# Mutating a helical minibinder against a leucine-rich repeat protein

The starting design is a 78-residue minibinder that lays its first and third helices against a leucine-rich repeat domain-containing protein from Gammaproteobacteria.

Target sequence: MSATSPILLTLAILLSLAGCSRQFAVTVNNRSIYDPRFPEGTRQVADSGLQGCLNLALNQGSIQDVAELTVLACPAAEISDLRGIGQLAGLQFLDLAANRISDLQPLAELSRLRGLSLPDNVITDISPLFAMPGLNAVILTGNPGISCSQLARLEQRLGPNLTRPSSCRN

Starting binder sequence: QNRKERLIIFLQKFFQEMQEEMENNKGEDREKLKERLWKKLLKRYKELTSDDDDEDDEEALKHVKKRFNFFFKFFYNQ

The predicted pose of the binder on its target:
Amino acid sequence: MSATSPILLTLAILLSLAGCSRQFAVTVNNRSIYDPRFPEGTRQVADSGLQGCLNLALNQGSIQDVAELTVLACPAAEISDLRGIGQLAGLQFLDLAANRISDLQPLAELSRLRGLSLPDNVITDISPLFAMPGLNAVILTGNPGISCSQLARLEQRLGPNLTRPSSCRN
Amino acid sequence: QNRKERLIIFLQKFFQEMQEEMENNKGEDREKLKERLWKKLLKRYKELTSDDDDEDDEEALKHVKKRFNFFFKFFYNQ
């Protein structure tokens, strides 16, 4: 972060987003999104919050191929739909704290994922995590609707590397 | 929203750097490395939030620390 004040940074971001999304898409009818830092077609996820977070991550890391991204942190991005996340085939750590996620099935495609942070979501079924043998650390606090039997099963595999919610569903 | 975007950028950048630091310093003592990385994160977090008068900064810091501890444990055990 440069030495700019938050107000100046806030105004610059707002002006960039407004100008980029509105004028660029409307005036020229040119969706020339040819930007070598944002490869087309390989970063299409269903959720707009997830896509926005992904775009920020690729830009920050100067990553041209989404499969090369090893870390993604998307807290509080109002994410509810994880379809398409399997394209991030290189992910080793994923933080999706404080979103609105319930369906974990798309995560089963992430064969390299080892650390998964999902606190404060609306998860009830963690069975997709059973199919992820490389997964070795998980946070599930703040998901009280998860089946107690499923948590026990995951805990047998992960032991102290599973952070459980304080309550579960019998 | 602008605060949420800044937090996302901050966490993404820091975890990427942290991953690189841990790969480059495999011989360093675990607790010394953890303390050094935490101090670096804390300094940058305070710079990020220096103009915010939000009284929830202490609560937000607890969440950042919790995520740091989880991330460090995960990557160090690799």
């Amino acid at each position: 972060m440069s030495a700019t004040s938050p107000i100046l940074l806030t105004l610059a971001i707002l002006l960039s987003l407004a100008g980029c999304s509105r004028q660029f898409a409307v005036t020229v009818n040119n969706r020339s999104i040819y930007d070598p830092r944002f490869p087309e077609g390989t970063r299409q996820v269903a959720d707009s919050g997830l896509q926005g977070c992904l775009n920020l991550a690729l830009n920050q890391g100067s990553i041209q191929d989404v499969a090369e991204l090893t870390v993604l942190a998307c807290p509080a991005a109002e994410i509810s739909d994880l379809r398409g996340i399997g394209q991030l085939a290189g992910l080793q750590f994923l933080d999706l704290a404080a979103n609105r996620i319930s369906d974990l099935q798309p995560l089963a495609e992430l064969s390299r994922l080892r650390g998964l942070s999902l606190p404060d979501n609306v998860i009830t079924d963690i069975s997709p995590l059973f199919a992820m043998p490389g997964l070795n650390a998980v946070i599930l606090t703040g998901n009280p609707g998860i089946s107690c039997s499923q948590l026990a099963r995951l805990e047998q595999r992960l032991g102290p590397n599973l952070t459980r919610p304080s309550s579960c569903r019998n | 929203q602008n605060r949420k975007e800044r937090l996302i950028i901050f966490l993404q950048k820091f975890f990427q750097e942290m991953q690189e630091e841990m790969e480059n310093n495999k011989g360093e003592d675990r607790e010394k490395l953890k303390e050094r990385l935490w101090k670096k994160l804390l300094k940058r977090y305070k710079e990020l939030t220096s103009d915010d008068d939000d009284e929830d900064d202490e609560e937000a810091l607890k969440h950042v620390k919790k995520r740091f501890n989880f991330f460090f444990k995960f990557f160090y055990n690799q």

On binder helix 1, Ile8 and Leu11 rest on target Pro75, while Gln12 and Gln19 form hydrogen bonds. On helix 3, Phe70, Phe71, Phe74 and Phe75 gather around target Phe93, and Arg67 forms a salt bridge with target Asp95.

All structures and binding effects described here come from computation, and none is an experimental measurement. Each variant is built on, and compared with, the best design so far, called the current lead. Mutations always refer to the binder.

## p.Lys66Arg

Lys66, on binder helix 3, has no stable contact with the target. Replacing it with arginine is predicted to be advantageous, and this variant becomes the current lead. Arg66 keeps the positive charge but makes no stable contact either, so the interface does not explain the gain.

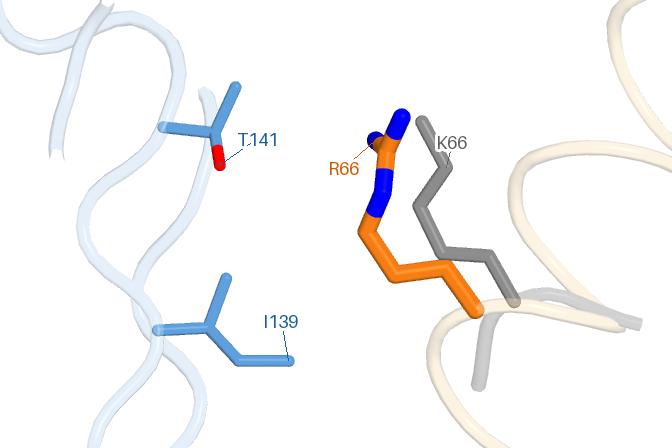
The p.Lys66Arg site near target Ile139 and Thr141, with the old side chain in gray, the new one in orange and target residues in blue. Each close-up shows one of several predicted models, with close polar atoms joined by dashes; the text counts only contacts that most of the models share.

## p.Phe70Tyr

Binder Phe70 lies against target Phe93, Leu116, Ala137, Val138 and Ile139. Adding a hydroxyl to its ring is predicted to be damaging, so phenylalanine stays. Tyr70 retains only Ile139, and binder Phe74 loses target Asn136. This largely nonpolar patch probably has neither room nor a bonding partner for the hydroxyl.

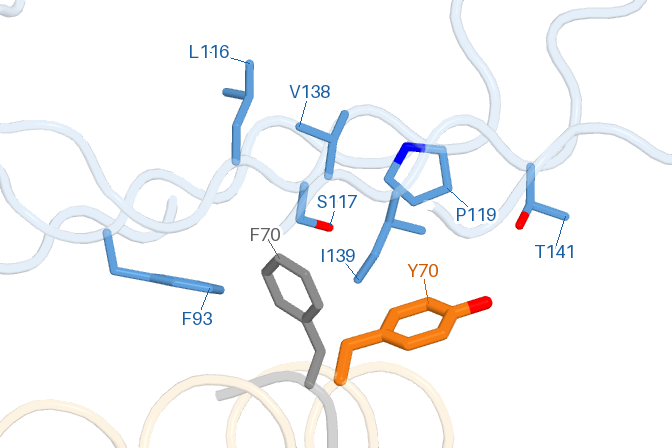
The p.Phe70Tyr site with target Phe93, Leu116, Val138 and Ile139.

## p.Ile9Val, p.Phe15Tyr and p.Phe74Trp

In the current lead, binder Ile9 touches target Leu56, Phe15 touches target Ala73, and Phe74 meets target Arg114, Gly115 and Asn136. Together the three mutations are predicted to be advantageous, and all are carried forward.

Val9 keeps Leu56 and adds a backbone hydrogen bond to target Gln60. Tyr15 spreads over target Val71, Ala73, Phe93 and Asp95, hydrogen bonding to the last. Trp74 covers target Gln92, Phe93, Arg114 and Gly115. Binder Gln16, Asn77 and Gln78 also gain contacts. A hydroxyl with a partner and a broader ring are both plausible benefits, but no single mutation can be credited.

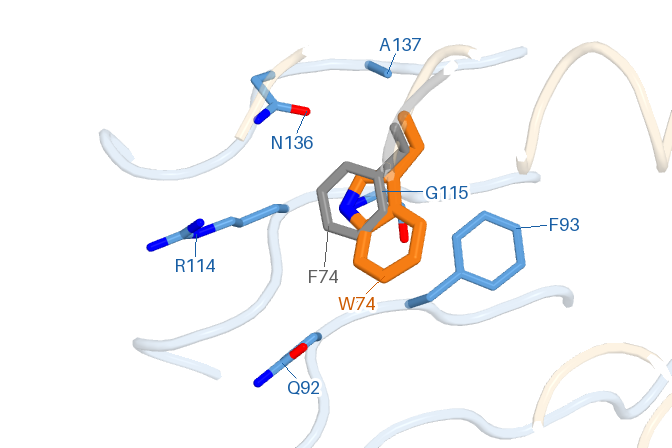
The p.Phe74Trp site with target Gln92, Phe93, Arg114 and Gly115.

## p.Ile8Leu

Ile8, on binder helix 1, rests on target Pro75. Its isomer leucine is predicted to be damaging and is not retained. Leu8 reaches target Cys53 and Cys74 as well as Pro75, while binder Gln16 loses target Val71. The different branching may shift the helix; in any case, touching more residues does not guarantee a better design.

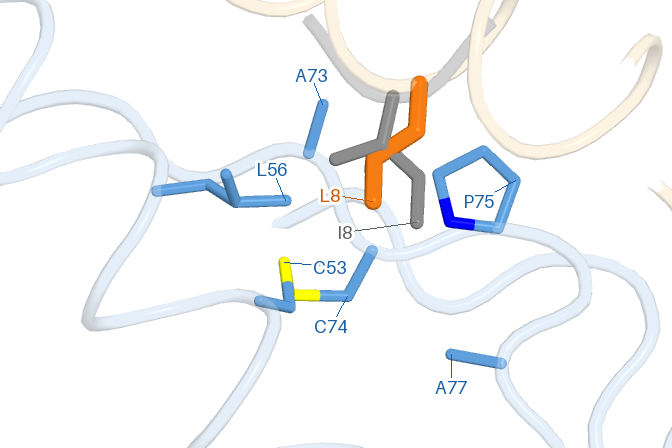
The p.Ile8Leu site with target Cys53, Cys74 and Pro75.

## p.Gln12Arg, p.Gln19Asp and p.Lys73Ala

Binder Gln12 lies against target Ala57 and Leu72 and hydrogen bonds to the backbone of Val71 and Ala73. Gln19 bonds to target Thr70 and Gln92, while Lys73 bonds to the backbone of target Pro160 and touches Asn161. The combination is predicted to be severely damaging, leaving the current lead in place.

Arg12 keeps only Ala57, and neither Asp19 nor Ala73 of the binder holds a stable contact. Binder Phe70 also loses part of its patch. Removing hydrogen bonds from both helices is a likely cause, though each mutation's share is unknown.

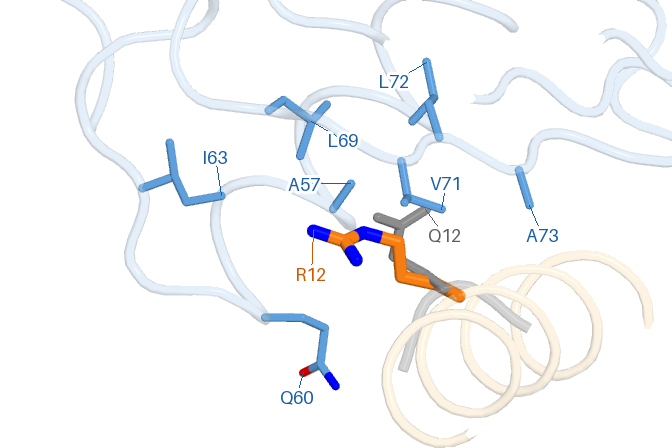
The p.Gln12Arg site with target Ala57, Val71, Leu72 and Ala73.

## p.Ile8Leu, p.Gln12Glu and p.Phe70Asn

These mutations alter the binder's Ile8 contact with target Pro75, its Gln12 bonds to the target backbone, and its Phe70 packing between target Phe93 and Ile139. The variant is predicted to be severely damaging and is discarded. It cannot be placed reliably on the target, so its contacts are unknown. Glutamate lacks glutamine's hydrogen bond donor, asparagine is small and polar, and Leu8 is already unfavorable alone, so any of them could contribute.

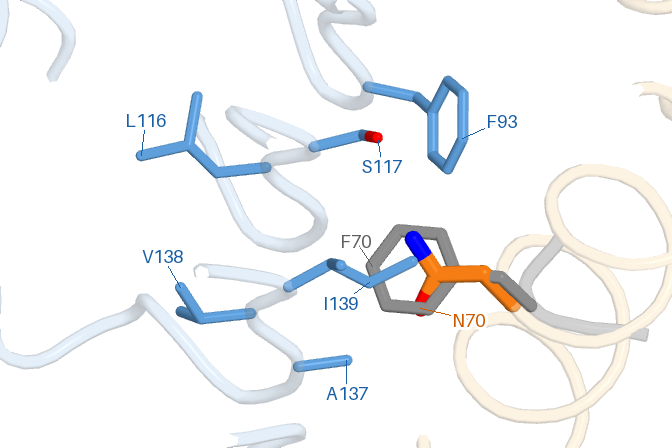
The p.Phe70Asn site, with the variant overlaid on the earlier design's pose beside target Phe93, Leu116 and Ile139.

## p.Glu5Gln

Glu5, early in binder helix 1, only grazes target Leu56. Removing its charge is predicted to be tolerated, with no clear gain, so the current lead stands. Gln5 makes the same faint contact, suggesting that this charge matters little.

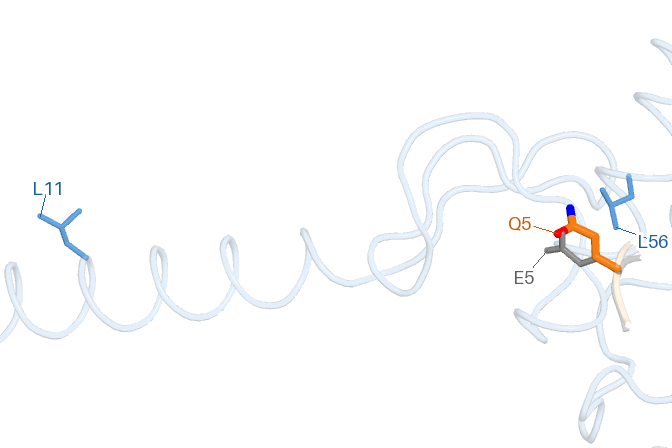
The p.Glu5Gln site with the target's Leu11 and Leu56.

## p.Phe70Leu

Binder Phe70 now contacts target Phe93, Leu116, Ser117 and Ala137 through Ile139. Leucine in its place is predicted to be damaging, and the ring is kept. Leu70 holds most of the patch but misses Leu116, and binder Gln19 loses its bond to target Gln92. Hydrophobicity alone seems insufficient, perhaps because a flat ring fills this site more completely.

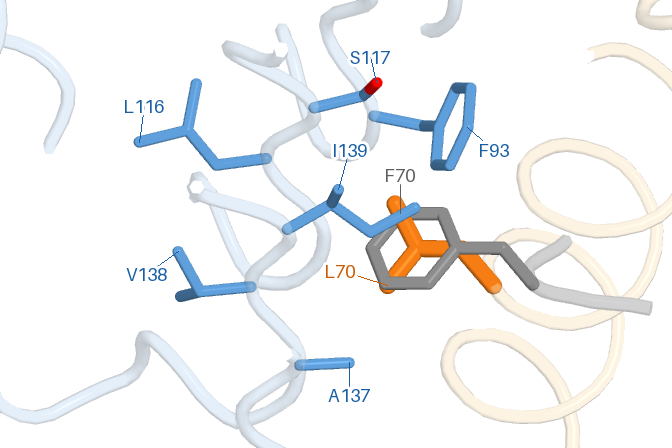
The p.Phe70Leu site with target Phe93, Leu116, Ser117 and Ile139.

## p.Ile8Arg

Binder Ile8 still touches only target Pro75. Arginine here is predicted to be advantageous, giving a new current lead. Arg8 lies along target Cys74, Pro75 and Ala77 and hydrogen bonds to the backbone of Pro75 and Ala76. Binder Lys13 also gains a backbone hydrogen bond with target Gln60.

The target loop appears to reward a side chain that combines a nonpolar stem with a tip able to donate hydrogen bonds to backbone carbonyls. Neither isoleucine nor leucine has such a tip.

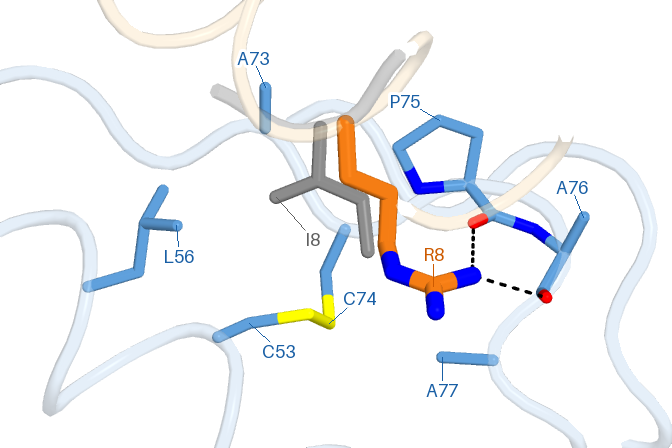
The p.Ile8Arg site with target Cys74, Pro75, Ala76 and Ala77.

## p.Asn2Thr

Asn2 sits in the binder's N-terminal loop without a lasting target contact. Threonine is predicted to be tolerated but offers no clear improvement and is not adopted. Thr2 also stays off the target, consistent with a neutral exchange of small polar residues.

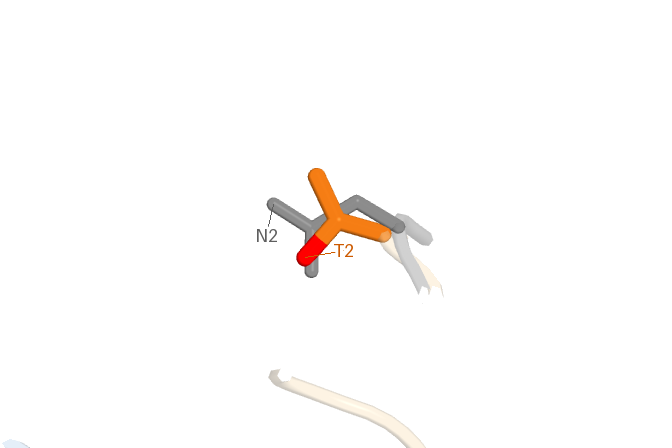
The p.Asn2Thr site, with no target residue near enough to be drawn.

## p.Gln19Met

Binder Gln19 hydrogen bonds to target Thr70 and Gln92. The change to methionine is predicted to be damaging, so glutamine remains. Met19 merely brushes target Val71 and Gln92, and binder Lys13, Phe71 and Asn77 each lose a contact. Methionine has similar reach but no amide, which suggests that the hydrogen bonds are what count here.

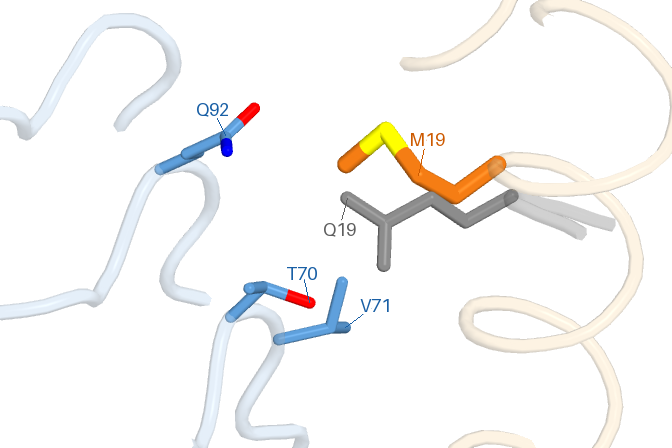
The p.Gln19Met site with target Thr70, Val71 and Gln92.

## p.Arg30Glu

Arg30 belongs to binder helix 2 and has no persistent target contact. Reversing its charge is predicted to be severely damaging, and the variant is dropped. Glu30 does not engage the target either. Binder Lys13, Phe71 and Asn77 lose contacts, but they also do so in the milder p.Gln19Met, so this hardly explains the size of the effect. The binder's own fold or charge balance may be involved.

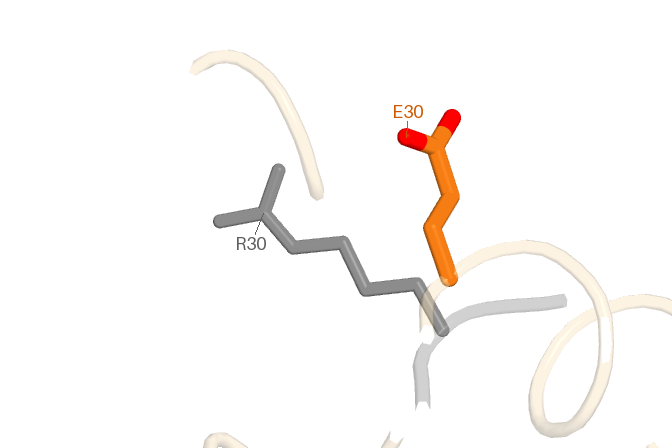
The p.Arg30Glu site, with no target residue within drawing range.

## p.Phe70Gln

In the current lead, binder Phe70 spans target Phe93, Gly115 through Ser117, and Ala137 through Ile139. Glutamine is predicted to be severely damaging and is rejected. Gln70 keeps only Ile139. A flexible polar side chain probably cannot replace the nonpolar surface that the ring buries against these strands.

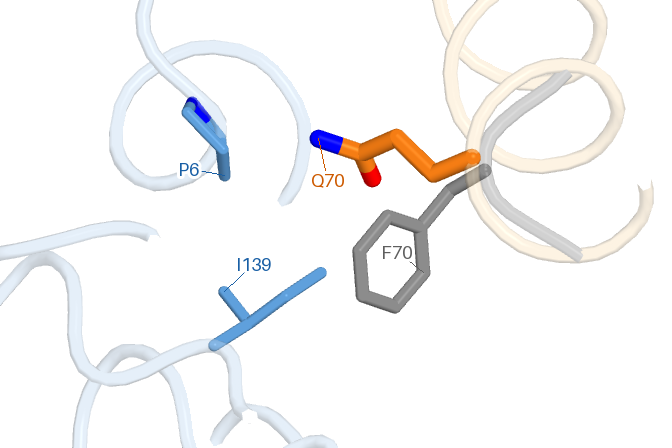
The p.Phe70Gln site, with the old binder overlaid on the new pose beside target Pro6 and Ile139.

## p.Gln12Met

Binder Gln12 now touches target Leu56, Ala57 and Gln60 while bonding to the backbone of Val71 and Ala73. Methionine at this position is predicted to be severely damaging, and the current lead is unchanged. Met12 fits against target Ala57, Val71, Leu72 and Ala73, but the hydrogen bonds disappear. Glutamine's amide can both donate and accept, so it likely satisfies a target strand edge that methionine only covers.

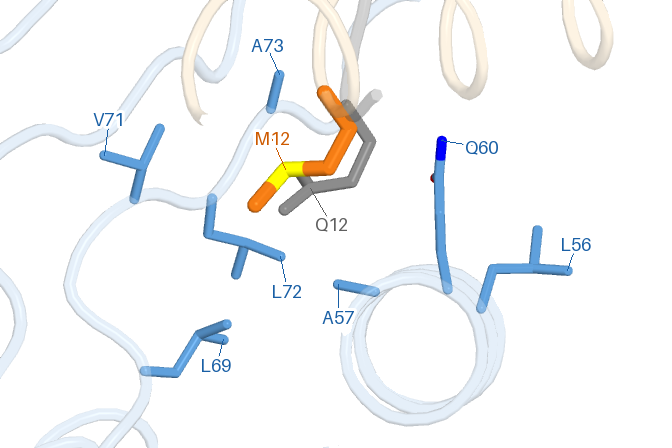
The p.Gln12Met site with target Ala57, Val71, Leu72 and Ala73.

## p.Lys13Arg

Binder Lys13 meets target Gln60 through a backbone hydrogen bond. Arginine is predicted to be tolerated, without enough benefit to replace the current lead. Arg13 preserves both the bond and the charge, which probably explains the similar result.

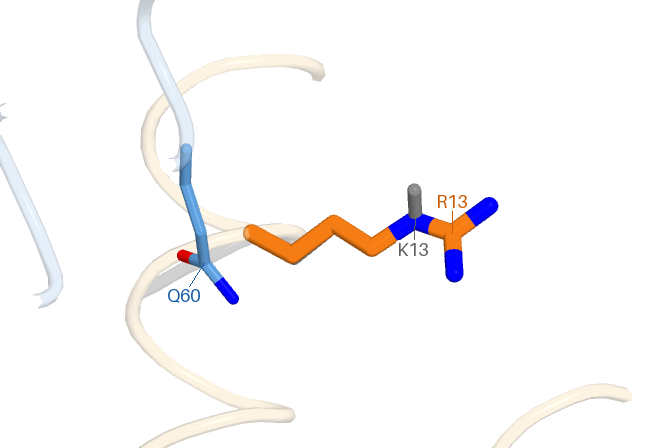
The p.Lys13Arg site with target Gln60.

## p.Phe70Leu with Arg8 present

This mutation recurs in a binder that now carries Arg8, where Phe70 covers target Phe93 and the neighboring strands. It is again predicted to be damaging and is not kept. Leu70 misses target Gly115 and Leu116, and binder Gln19 once more loses its bond to target Gln92. The preference for phenylalanine thus holds in both backgrounds.

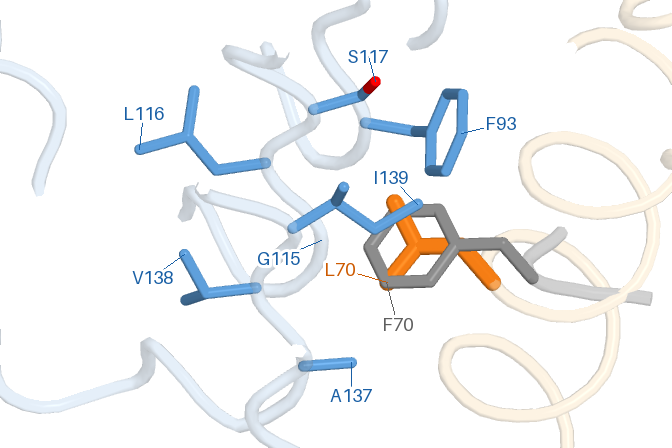
The p.Phe70Leu site with target Phe93, Gly115, Leu116 and Ile139.

## The final design and what the target favors

The best design carries p.Ile8Arg, p.Ile9Val, p.Phe15Tyr, p.Lys66Arg and p.Phe74Trp. It is predicted to be far better than the start, with a confidently modelled interface.

Final binder sequence: QNRKERLRVFLQKFYQEMQEEMENNKGEDREKLKERLWKKLLKRYKELTSDDDDEDDEEALKHVKRRFNFFFKWFYNQ

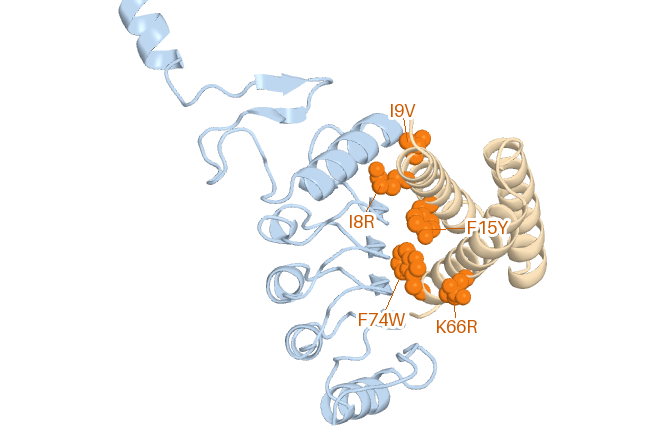
The whole final complex, with the target in pale blue, the binder in pale orange and side chains that differ from the start as orange spheres.

On binder helix 1, the predictions favor side chains that hydrogen bond: Arg8 to the target loop at Pro75 and Ala76, Gln12 to the backbone of target Val71 and Ala73, and Gln19 to target Thr70 and Gln92. On helix 3, they favor aromatic packing around target Phe93, above all from Phe70. Binder Val9, Tyr15 and Trp74 are supported only as a set, while the Arg67 salt bridge and Phe71 packing are present but untested.

The predictions disfavor leucine at binder position 8, methionine in place of either bonding glutamine, and smaller or more polar residues at position 70. Positions 2, 5 and 13 accept conservative changes. Residues without target contacts still deserve care, since Arg66 is favored over lysine and charge reversal at Arg30 carries a large predicted cost.